# Side-chain changes in a minibinder against a Burkholderiales monooxygenase

The binder covers a patch of the antibiotic biosynthesis monooxygenase from Burkholderiales where a helical stretch runs through a short loop into a strand. This surface mixes hydrophobic side chains with small polar and acidic ones. Every structure and outcome here comes from computation, and none has been measured.

Target sequence: MSIKFIVAIISTSAQHAEDVERALERAVPEVRKESGCLQYDLHRDQTRPGRFVMIERWRDAEALKAHGEAAAFKALSEVLSTRATLDIADLAAVV

Starting binder, 64 residues: SKYVKAFVAGADVEMPEDELEVYIRHRRRMAEGEDDEEEDEEEREYRRRVIPKLMPKAIQALAQ

Each round is compared with the baseline, the best design so far. All changes are in the binder.

## Round 1: R27V

Should R27V go into the next design? No; it is predicted to undermine binding severely. R27, in the binder's first helix, lies against target T85 and forms a salt bridge with D87. With valine, the binder cannot be placed reliably. A short, uncharged side chain cannot replace that bridge, which probably explains the loss.

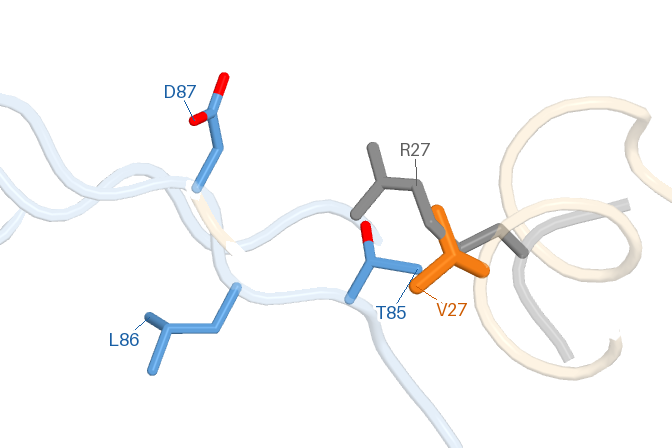
R27V beside target T85, L86 and D87, with the old side chain gray, the new one orange and target residues blue. In every panel, a dashed line is a polar contact in that particular model; the description keeps to bonds found in a majority of the models.

## Round 2: E34R, R44K, L62F

Would I regret ordering E34R, R44K and L62F together? Probably; predicted binding gets much worse. In the baseline, loop residue E34 has no stable partner, while in the second helix R44 grazes target T82 and L62 rests on target I88. The variant has no dependable pose, and the three changes cannot be judged separately.

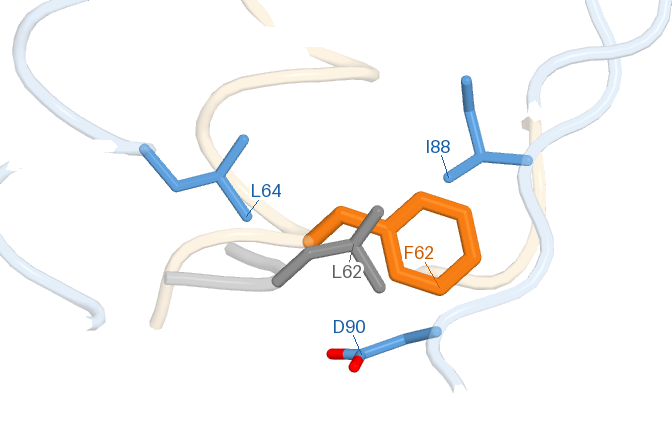
L62F with target L64, I88 and D90.

## Round 3: H26M, I51Q, M55V

What are H26M, I51Q and M55V likely to do to binding? They are expected to diminish it greatly. Binder H26, in the first helix, hydrogen-bonds to the backbone of target S81 and A84. In the second helix, I51 meets target S81, and M55 meets target F73 and L86. No convincing complex emerges afterwards. Losing histidine's polar ring or trimming hydrophobic surface could each contribute.

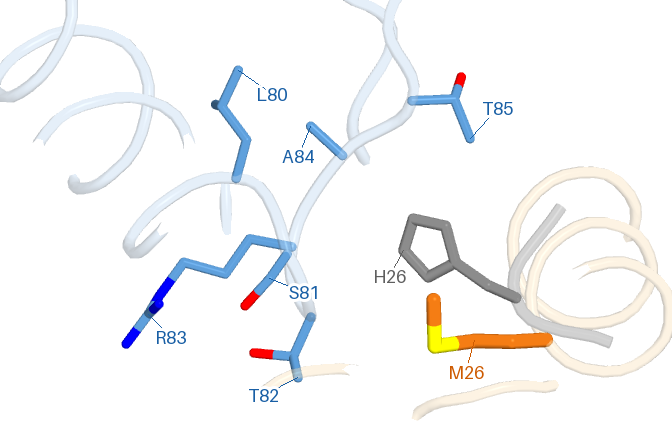
H26M laid onto the earlier design's pose, beside target L80 through T85.

## Round 4: H26Y

Does H26Y make this a weaker binder? No, predicted binding is about unchanged, and the starting design remains the baseline. Tyrosine keeps the hydrogen bond to the target's A84 backbone, loses the one to S81, and leans on S81 and T85 instead of T82. Binder R47 also leaves target T82, while binder M55 reaches target S77. These exchanges may roughly cancel.

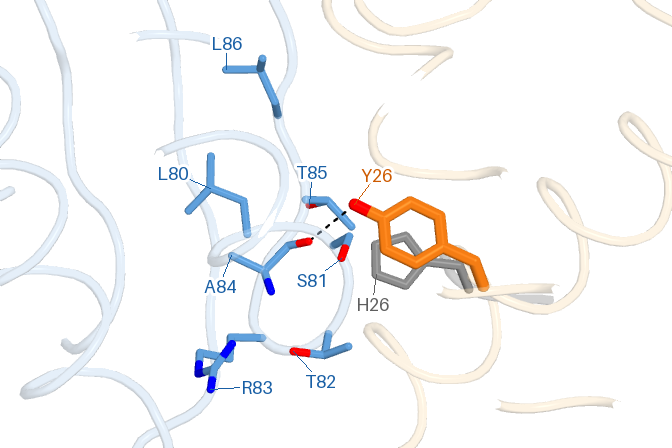
H26Y with target L80 through L86.

## Round 5: I51K

Up, down or flat: where does I51K take binding? Far down, in the prediction. Binder I51 sits against target S81, and with lysine the binder finds no reliable position. Burying a charge where a compact hydrophobic side chain fits is a plausible cause.

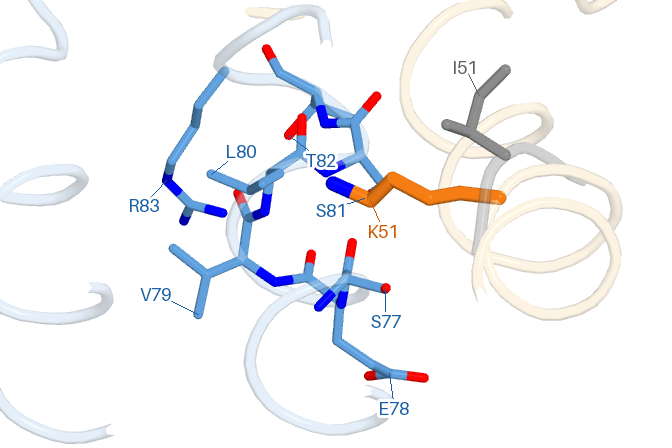
I51K laid onto the earlier design's pose, beside target S77 through R83.

## Round 6: P52K

Before I order P52K, does it hurt binding? No, it is predicted to help, and it enters the baseline. P52, in the binder's second helix, touches target S81. Lysine keeps that contact and adds packing and a salt bridge with target E78. The charge pairing, perhaps aided by removing proline from a helix, seems to outweigh losses at target I88: its backbone hydrogen bond with binder A9 and its packing with binder I59.

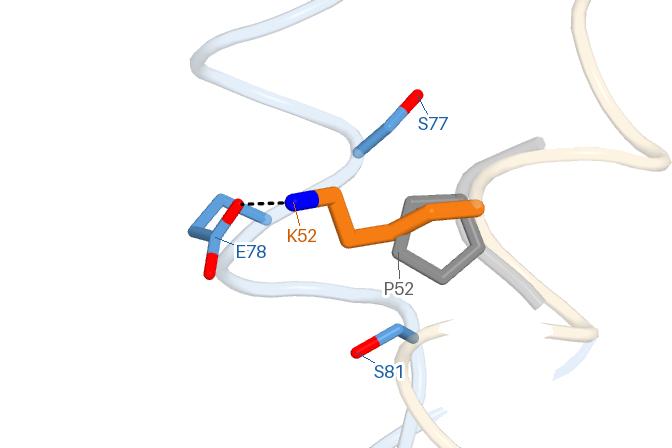
P52K with target S77, E78 and S81.

## Round 7: E34W, D35N, R48N

Should E34W, D35N and R48N be carried forward? No; modelled binding falls sharply. In the binder's loop, E34 loses the hydrogen bond it now makes to target H16, and D35 its faint touch on target Q15. Second-helix N48 still meets target T82, as arginine does, but binder M30 and R47 leave T82, and binder P56 leaves target F73. The damage is spread out and cannot be pinned on one change.

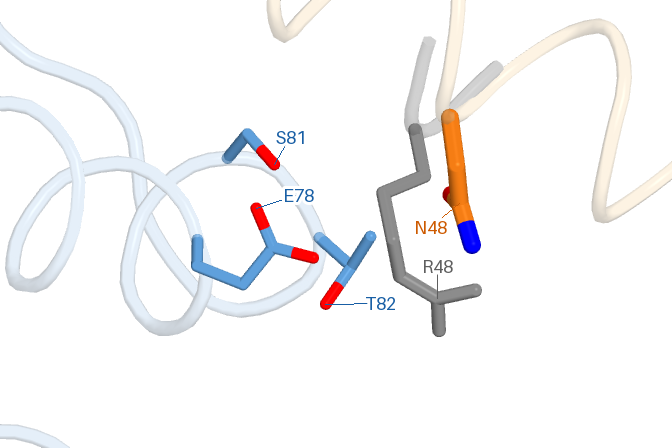
R48N with target E78, S81 and T82.

## Round 8: A9V, M30E, R47Y

Is A9V with M30E and R47Y an order I'd regret? Probably; computed binding is far worse. In the baseline, loop residue A9 touches target L86, first-helix M30 spans target T82 through T85, and second-helix R47 meets target T82. The variant gives no trustworthy complex. A carboxylate may suit methionine's close-packed site poorly, though M30E is not tested alone.

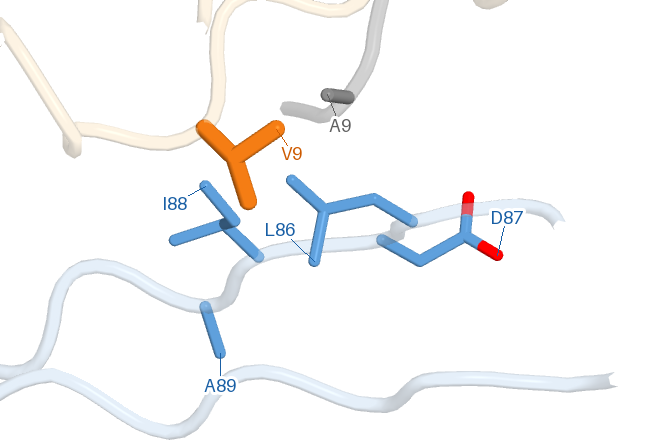
A9V laid onto the earlier design's pose, beside target L86 through A89.

## Round 9: G10M, Q60W, A63L

What should I expect from G10M, Q60W and A63L? A large drop in predicted binding. Binder loop residue G10 skims target I88. Near the end of the second helix, Q60 brushes target K65, and A63 nestles against target L64 and K65. All three replacements add bulk, so crowding is possible, but the variant's placement is too uncertain to show it.

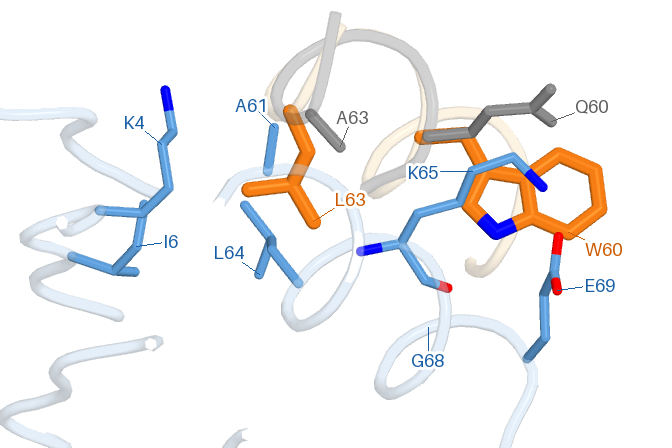
A63L and Q60W laid onto the earlier design's pose, near target L64, K65, G68 and E69.

## Round 10: H26Y

With K52 in place, does H26Y weaken the binder? Yes, it is predicted to bind more weakly. Tyrosine again keeps the hydrogen bond to target A84 and loses the one to S81, and both it and binder R47 leave target T82. Binder A9 regains its bond to target I88, and M55 reaches target S77 and L80, apparently without compensating.

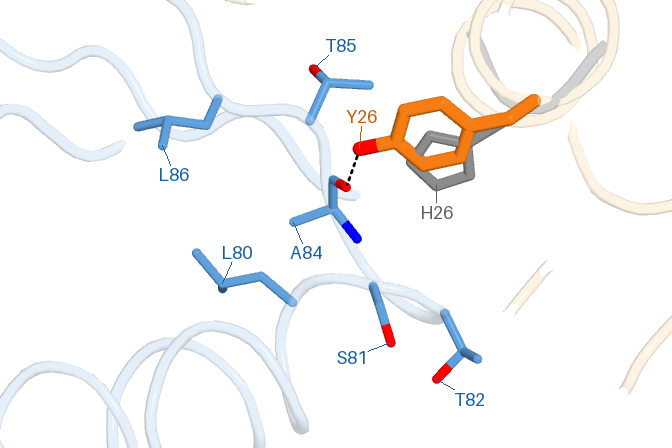
H26Y with target S81, T82, A84 and T85.

## Round 11: H26Y, R27N, M30F

Does binding go up, go down or stay flat with H26Y, R27N and M30F? Steeply down, as modelled. These first-helix positions together cover target S81 through T85 and D87, and no credible pose survives their replacement. Asparagine cannot form the salt bridge to D87, echoing R27V, although the two aromatic replacements may also matter.

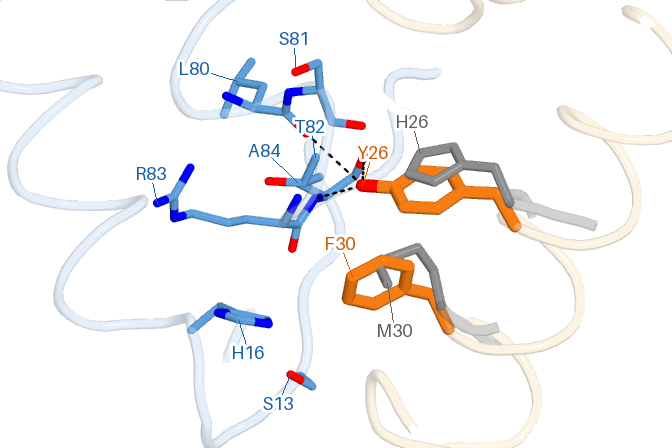
M30F and H26Y with target S13, H16 and L80 through A84.

## Round 12: A9G, E34D, A63Q

Before A9G, E34D and A63Q go on the order sheet, do they hurt? Yes, predicted binding suffers. Binder G9 trades packing on target L86 for a backbone hydrogen bond with I88. The shorter D34 loses the bond to target H16, and Q63 keeps target K65 but exchanges L64 for A61. Binder M55 gains target S77 and L80. These mixed shifts identify no single cause.

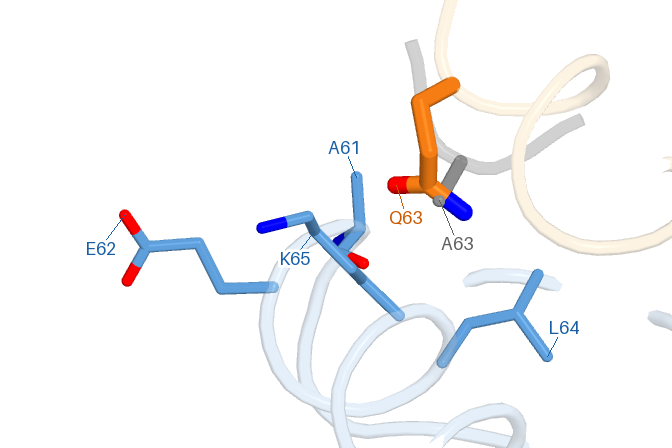
A63Q with target A61, E62, L64 and K65.

## Round 13: E32N, M55F, P56S

Should E32N, M55F and P56S go into the next design? Yes; they are predicted to boost binding greatly, and all join the baseline. Binder F55 keeps methionine's contacts with target F73 and L86 and adds L80. S56 only grazes target G68 and F73, whereas proline rests on F73. First-helix position 32 has no lasting contact either way. Binder R48 also gains target E78, and K52 gains target S77. Better filling of a hydrophobic patch by the ring is a reasonable inference, but losing another helical proline could contribute.

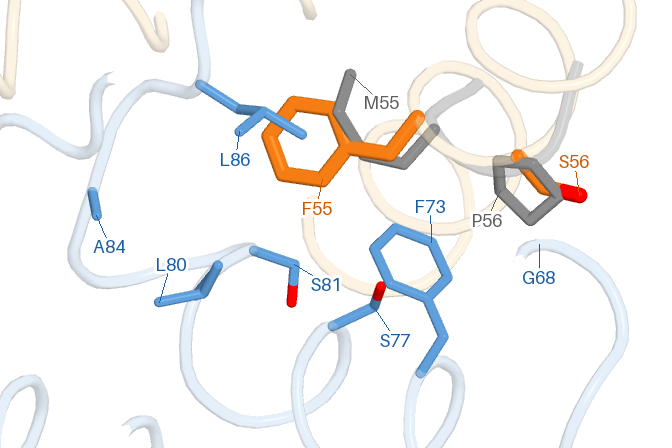
M55F and P56S with target G68, F73, L80 and L86.

## Round 14: H26Y

Would I regret adding H26Y to this baseline? Probably; computed binding gets worse. Tyrosine still bonds to the target's A84 backbone, but not to S81. Binder R47 loses target T82, R48 loses target E78, and F55 loses target L80. The larger ring may disturb the second helix's fit, though the contacts do not fully explain why only the starting design tolerates it.

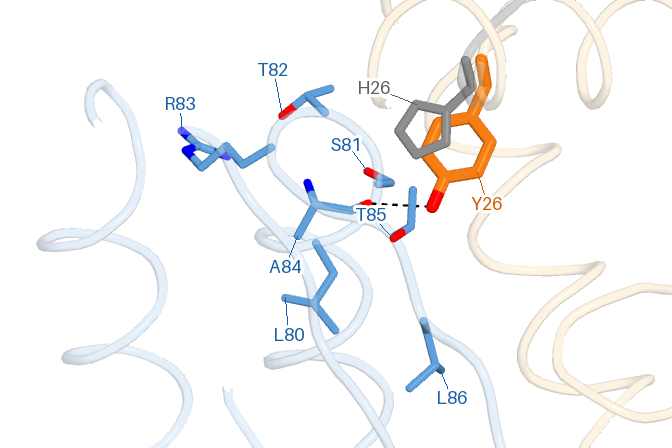
H26Y beside target L80 through L86.

## Round 15: G10F

What is G10F likely to do to binding? Diminish it heavily, according to the prediction. Binder G10 lightly touches target I88, and phenylalanine manages only a similar touch on L86. Binder A9 loses target L86 and R48 loses target E78, although K52 gains target S81 and F55 gains target S77. The loop may depend on glycine's small size or backbone freedom.

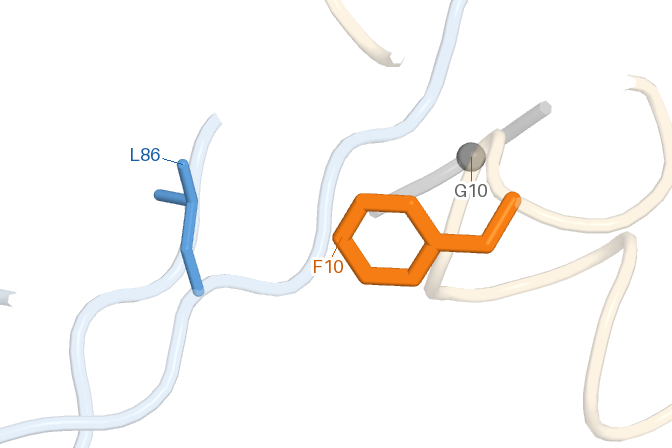
G10F near target L86, with the old binder laid onto the new pose.

## Round 16: Y3R, A9M, S56R

Do Y3R, A9M and S56R make a weaker binder? No, a stronger one is predicted, and it becomes the baseline. Position 3, in the binder's strand, makes no persistent contact before or after. M9, like alanine, touches target L86 and shares a backbone hydrogen bond with I88. R56, like serine, skims target G68 and F73. Elsewhere, binder F55 gains target S77 and S81, while H26 loses its bond to target S81 and R48 its packing on target E78. Contacts at the changed positions leave the gain unexplained.

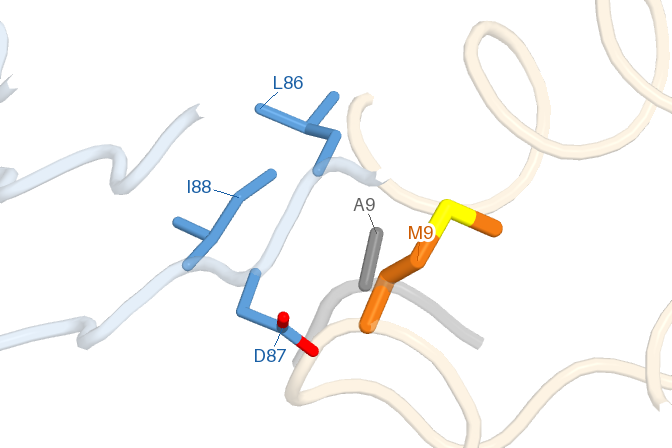
A9M with target L86, D87 and I88.

## Round 17: H26L, I51Q, F55L

Up, down or flat for H26L, I51Q and F55L? Predicted binding goes far down. Binder L26 touches target T85, but its side chain cannot hydrogen-bond to A84. Q51 still meets target S81, while L55 retains only target F73 from phenylalanine's broad footprint. Binder M9 lets go of target L86 and I88, and new contacts appear at target T12 and Q15. The binder seems to shift, with no one change shown to be responsible.

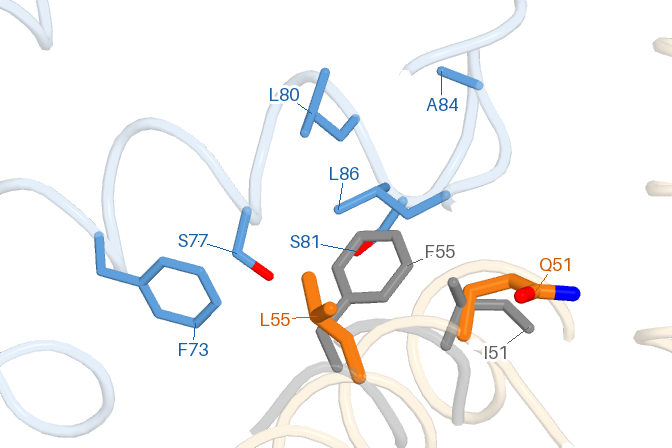
F55L and I51Q with target F73, S77, L80, S81 and L86.

## The resulting design

Which design comes out best? The one from round 16, with predicted binding far better than at the start. It carries Y3R, A9M, E32N, P52K, M55F and P56R, the last by way of serine.

Final sequence: SKRVKAFVMGADVEMPEDELEVYIRHRRRMANGEDDEEEDEEEREYRRRVIKKLFRKAIQALAQ

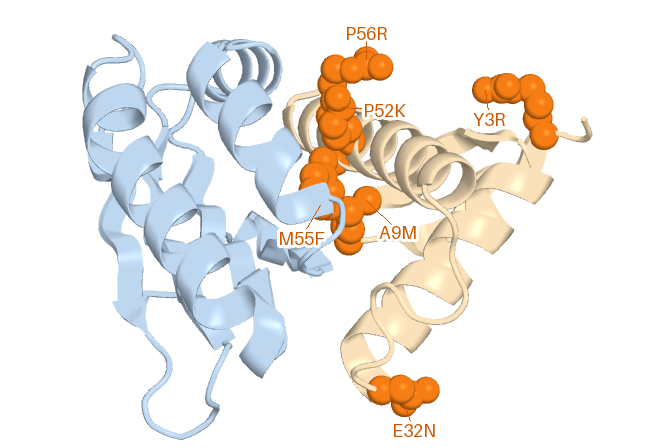
The whole final complex, with the target pale blue, the binder pale orange and side chains that differ from the start as orange spheres.

What does this target want from a binder? On the first helix, the predictions favor histidine at 26 to hydrogen-bond with the target's loop backbone, and arginine at 27 to pair with target D87. The best design also keeps M30 across that loop.

On the second helix, they favor isoleucine at 51 against target S81 and lysine at 52 opposite target E78, which binder R48 also pairs with. Phenylalanine at 55 appears to suit target F73, L80 and L86, though it is tested only alongside other changes. Nonpolar binder residues I59, L62 and A63 extend the interface, and the backbone at position 9 links to the target's strand.

The predictions argue against valine at 27, lysine at 51 and bulk in place of G10. Tyrosine at 26 is neutral at best.